Scientist: The target is a bacterial LysR family transcriptional regulator, possibly just one domain of it: MIRNELSELSAFATVAQERSFTRAAARLGMSQSALSHSMRGLEKRLGVQLLARTTRSVSPTAAGATLLQELAPALERIAHSVAETRNQRERPAGRIRLIVPRLVAQW

The starting binder is a nanobody: QVQLVESGGGLVQAGGSLRLSCAASGITDGIFWMAWYRQDPGKQRALVARIIIESIISYDDSVKGRFTISRDNAKNTVHLQMNSLKPEDTAVYYCNALDLLAGEPYWGQGTQVTVSS

Where does it sit?

Colleague: Every structure and outcome here is computed by prediction, not measured. Numbering runs sequentially along each chain, without an antibody scheme. The nanobody lies across target helices, with CDR1 near Q17 and R27, CDR2 along the stretch from A65 to E76, and CDR3 reaching from R27 to R86. Binder R50 forms a salt bridge with target E76.

Scientist: Is the CDR3 pair L101R and P105K predicted to favour binding?

Colleague: No, it is unfavourable. Binder L101 rests against target R27 and L28, and P105 against H80 and A83, but the mutant cannot be placed reliably. An arginine beside R27 may be repelled, though neither mutation can be blamed separately. The starting design remains the incumbent, our best so far.

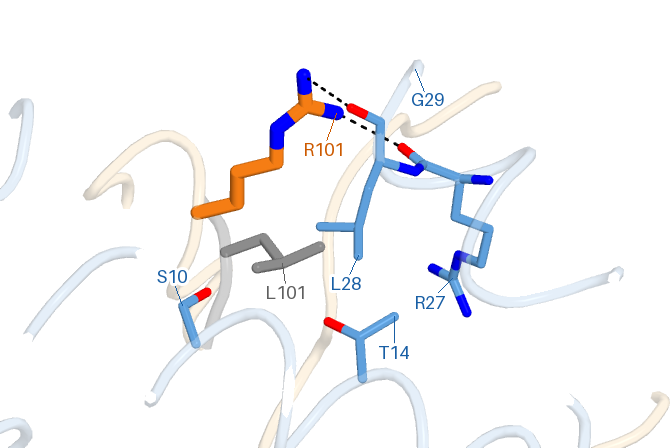
L101R near target T14, R27 and L28, with the old side chain gray, the new one orange and target residues blue. Each close-up shows one of several predicted models, with close polar atoms joined by dashes; the discussion ignores those that don't recur across predictions.

Scientist: Is binding expected to be better with P105L alone?

Colleague: Yes, better, and this mutant becomes the incumbent. Leucine keeps the contact with target H80 and gives up A83. In CDR1, the backbones of G30 and I31 gain hydrogen bonds to target Q17 and F32 reaches A13, while I31 loses packing. Removing proline's rigid ring may let the binder settle differently.

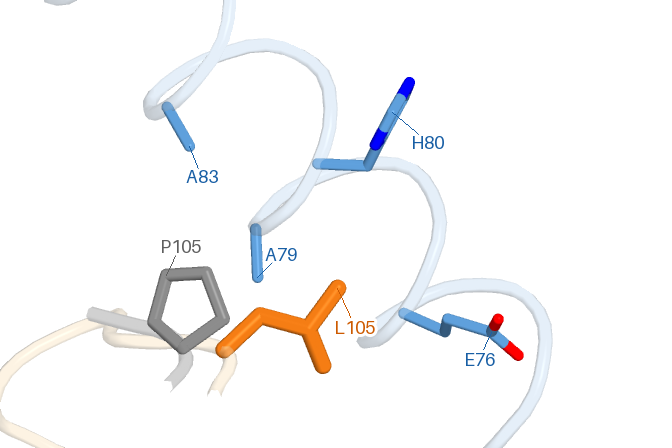
P105L beside target E76, A79, H80 and A83.

Scientist: Does L101A, in CDR3, leave predicted binding intact?

Colleague: No, it impairs binding, so the leucine stays. L101 lies against target R27, and with alanine the binder's position becomes uncertain. In this design, the longer side chain may help steady the loop against the arginine's hydrocarbon stem.

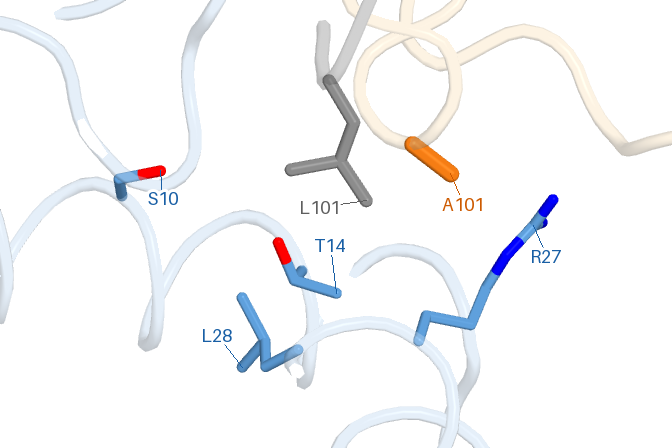
L101A near target T14, R27 and L28.

Scientist: Are I52N in CDR2 and L100Q in CDR3 a favourable combination?

Colleague: No, they are predicted to be strongly unfavourable, and are dropped. Binder I52 meets target L68, Q69 and A72, while L100 meets A13 and L75. The mutant has no dependable placement. Both mutations put polar amides on largely nonpolar surface, a plausible cost that I cannot divide between them.

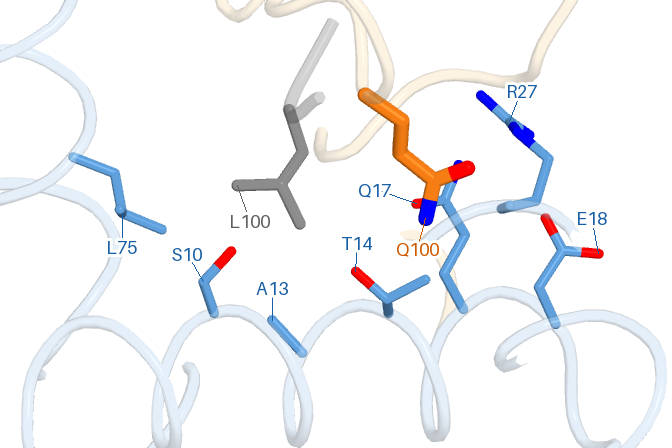
L100Q, laid onto the earlier design's pose, near target A13, T14, Q17 and L75.

Scientist: Does the binder do better with G103I in CDR3?

Colleague: Yes, predicted binding improves, giving a new incumbent. Glycine only grazes target A79, whereas isoleucine nestles against I78, A79 and V82, probably covering a hydrophobic patch that glycine leaves open. Binder W33 also gains contact with target A72 and L75, although F32 loses L68 and I52 loses A72.

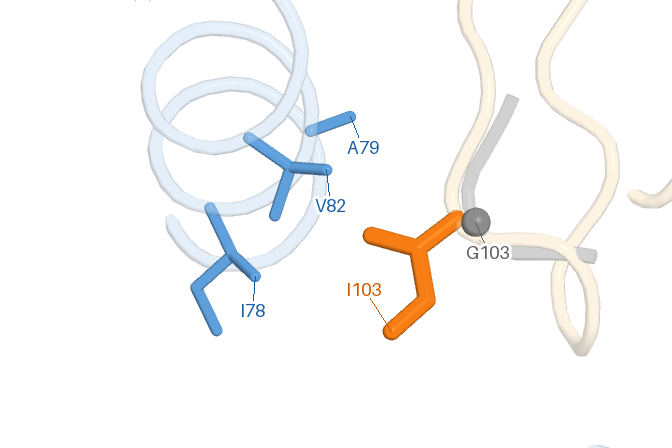
G103I beside target I78, A79 and V82.

Scientist: Does binding hold up with G30N in CDR1 and L98F in CDR3?

Colleague: Yes, and it is predicted to improve, so both carry forward. N30 keeps the backbone hydrogen bond to target Q17 and adds a hydrogen bond to R27. F98 sits firmly against target L75 and A79, which leucine only brushes. An amide suits the polar patch and a ring the nonpolar one, but either could be responsible.

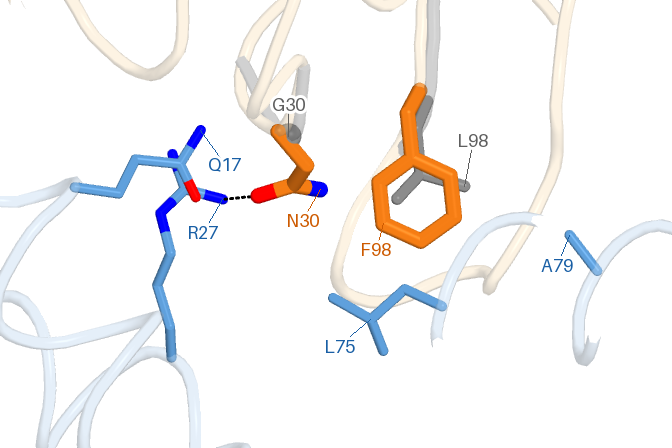
G30N and L98F with target Q17, R27, L75 and A79.

Scientist: Is R50I in CDR2, together with L101R, a favourable change?

Colleague: No, the prediction is far worse, and the incumbent stands. Binder R50 touches target A72 and pairs with E76, a salt bridge isoleucine cannot make. L101R again puts a positive charge near target R27. Either could be harmful, and the mutant's placement is too uncertain to show new contacts.

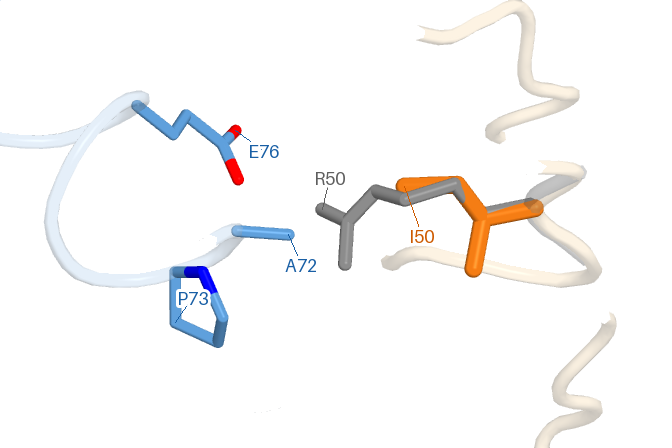
R50I, laid onto the earlier design's pose, near target A72, P73 and E76.

Scientist: Is modelled binding better with I31W in CDR1 and I53L in CDR2?

Colleague: Yes, better, and this mutant takes over. The contacts don't explain why. W31 only skims target Q17, losing the backbone hydrogen bond I31 makes, and L53 meets A16 and Q17 just as isoleucine does. Binder N30 now leans on Q17 but loses its bond to R27.

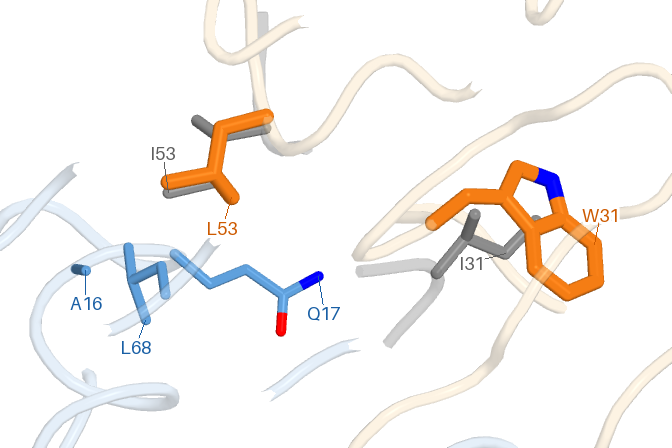
I53L and I31W with target A16, Q17 and L68.

Scientist: Do E54D in CDR2 and L100S in CDR3 leave binding intact?

Colleague: No, they are predicted to impair it severely, and neither is kept. Yet D54 gains a salt bridge to target R19, where E54 has no lasting contact. L100 lies against target A13 and T14; serine still touches A13 and hydrogen-bonds to T14 and Q17. Elsewhere, binder W33 loses target L75 and I57 loses its bond to Q69.

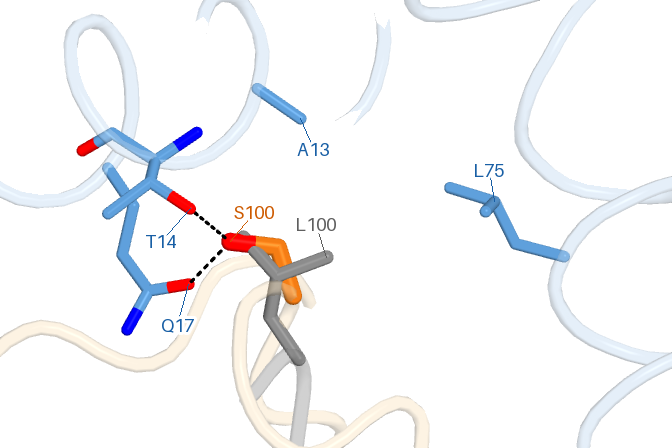
L100S among target A13, T14, Q17 and L75.

Scientist: Is L100S favourable by itself?

Colleague: No, it is strongly unfavourable in the prediction, so L100 stays. Serine again hydrogen-bonds to target T14 and Q17, and binder D99 gains a salt bridge to R27. I infer that these polar contacts, which compete with water, cannot replace leucine's nonpolar bulk against A13 and T14.

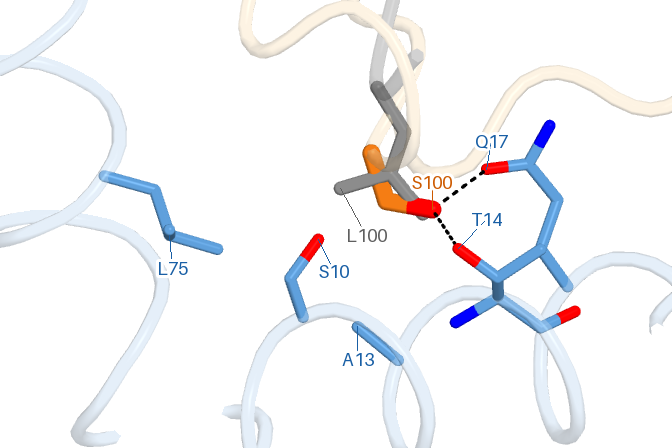
L100S with target S10, A13, T14, Q17 and L75.

Scientist: Is binding better with F32L in CDR1 and A102L in CDR3?

Colleague: No, it is predicted to be worse, and both are discarded. The F32 ring spans target A13, Q17 and L68, while leucine makes only glancing contact with A13, Q17 and L75. Position 102 has no persistent contact either way. Losing the ring is the likelier cause, though the pair cannot establish that.

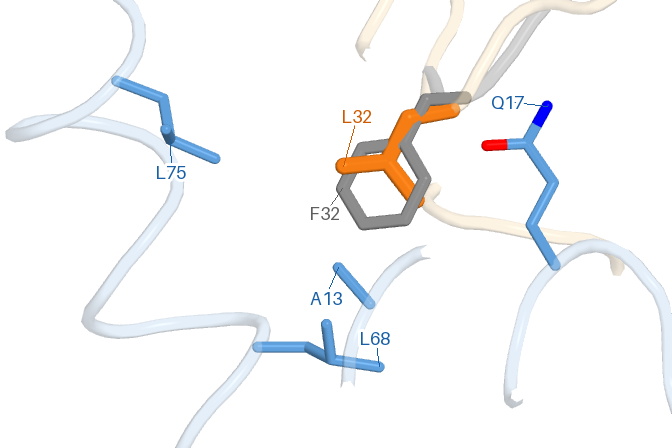
F32L among target A13, Q17, L68 and L75.

Scientist: Does F98V, in CDR3, preserve binding?

Colleague: No, predicted binding falls sharply, and F98 is retained. Its ring rests on target L75, and with valine no reliable arrangement emerges. Valine is hydrophobic too, so reach probably matters: leucine only brushes this surface, and valine is shorter still.

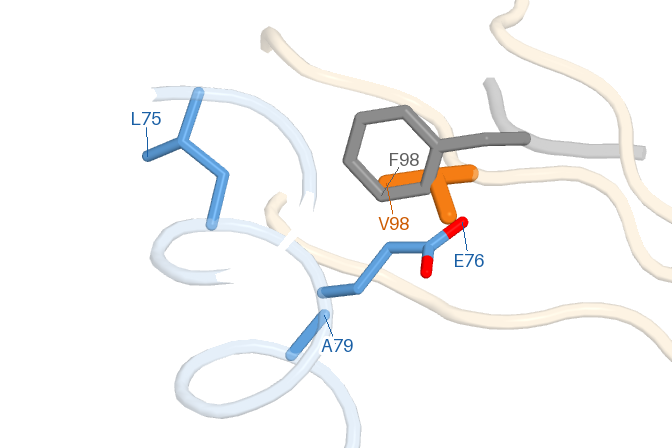
F98V near target L75, E76 and A79.

Scientist: Is S58T in CDR2, paired with L100S, favourable?

Colleague: No, it is predicted to be very unfavourable, leaving the incumbent in place. Threonine keeps serine's hydrogen bond to target Q69. S100 bonds to target Q17 but loses leucine's packing against A13 and T14. Since L100S alone causes a large drop, it could account for this one.

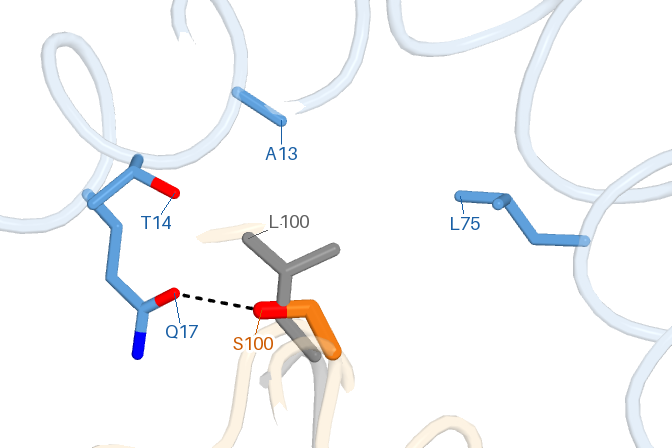
L100S near target A13, T14, Q17 and L75.

Scientist: Does the binder do better with L101A and A102L together in CDR3?

Colleague: No, the prediction is about the same, so the incumbent stays. A101 retains only a faint contact with target R27, and L102 finds no steady partner. Binder I52 gains target L68 and Q69, and I103 gains I78. L101A alone hurts an earlier design, so its cost seems to depend on context, whether L102 or the mutations adopted since.

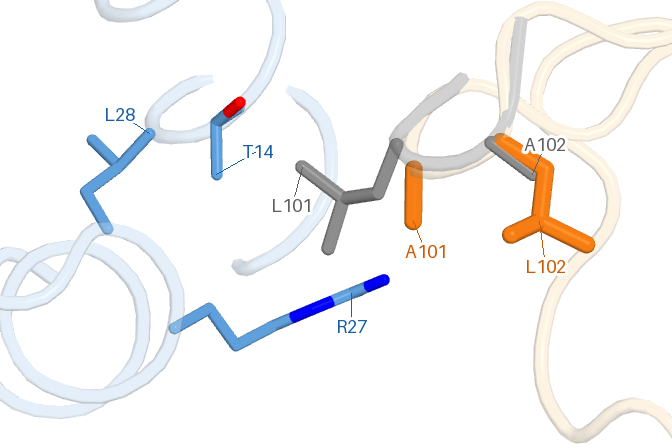
L101A and A102L near target T14, R27 and L28.

Scientist: Does N30S, in CDR1, leave binding intact?

Colleague: No, it greatly impairs modelled binding and is rejected. Serine keeps the backbone hydrogen bond to target Q17 but loses asparagine's packing against it. The binder shifts, with F32 losing target A13 and Q17, and W33 losing E76. The larger side chain may help hold CDR1 in position in this design.

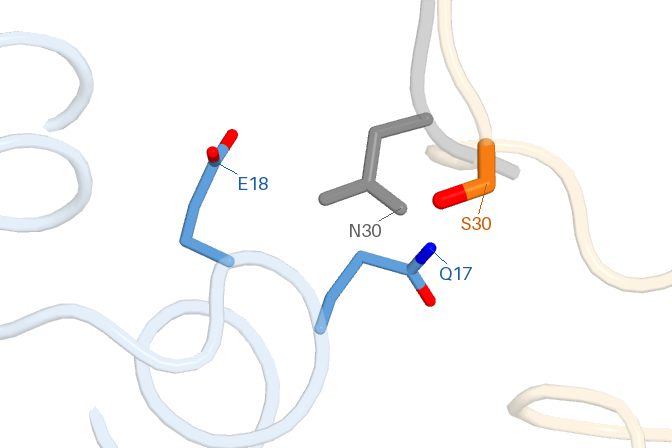
N30S beside target Q17 and E18.

Scientist: Is S58T favourable on its own?

Colleague: It is predicted to be neutral, and is not adopted. Both side chains offer a hydroxyl to target Q69, and threonine's extra methyl group apparently adds nothing.

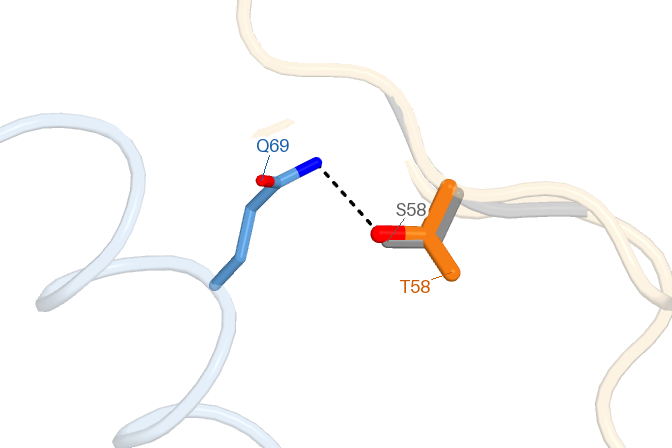
S58T beside target Q69.

Scientist: Is binding better with E104Y in CDR3?

Colleague: No, it is expected to be about the same, so E104 remains. Glutamate only grazes target A79 and R86, and tyrosine only grazes R86. The starting design's salt bridge here is already absent, so there is probably little to lose.

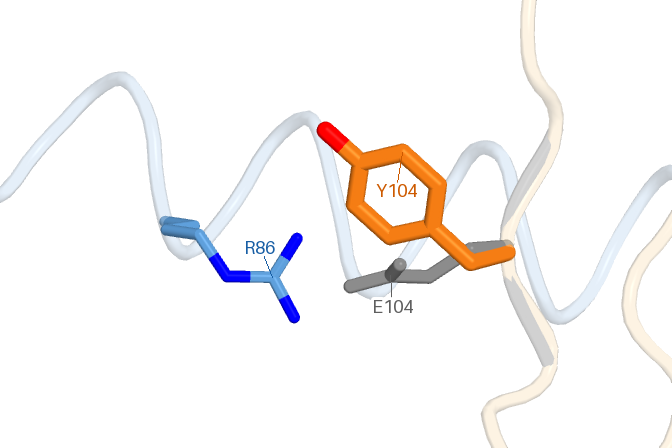
E104Y beside target R86.

Scientist: Which design is best overall?

Colleague: The one carrying G30N, I31W, I53L, L98F, G103I and P105L. Its predicted binding is far better than the starting design's, and its interface is modelled with confidence.

Its sequence is: QVQLVESGGGLVQAGGSLRLSCAASGITDNWFWMAWYRQDPGKQRALVARIILESIISYDDSVKGRFTISRDNAKNTVHLQMNSLKPEDTAVYYCNAFDLLAIELYWGQGTQVTVSS

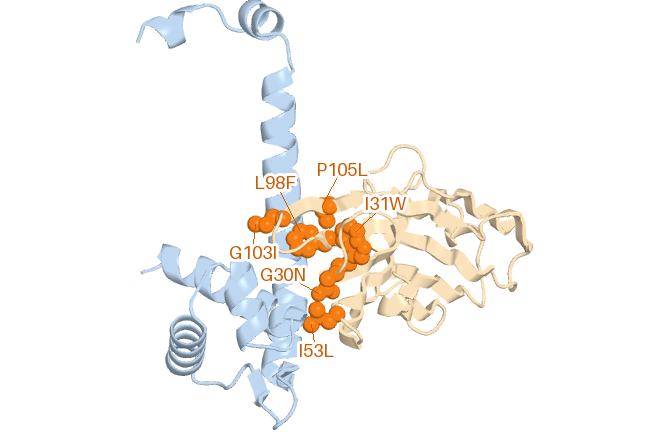
The whole final complex, with the target pale blue, the binder pale orange and side chains that differ from the start as orange spheres.

Scientist: What does this target want from a binder?

Colleague: The predictions favour substantial nonpolar side chains against its helices. In CDR3, that means leucine at 100 against target A13 and T14, phenylalanine at 98 against L75, isoleucine at 103 against A79, and leucine at 105 against E76 and A79. Binder F32 spans target A13, Q17 and L68, W33 covers A72, L75 and E76, and L53 and I56 add packing from CDR2.

Polar contacts accompany that packing. Binder N30 holds target Q17, R50 and framework Y37 engage E76, and the I57 backbone and a hydroxyl at 58 bond to Q69. Not all of these are tested individually.

The predictions argue against shrinking N30 or F98, and against serine at 100 despite its extra hydrogen bonds. Arginine at 101, polar residues at 52 and loss of R50 or F32 are also suspect, though the evidence comes only from paired mutations. Threonine at 58 and tyrosine at 104 are tolerated, with no predicted gain.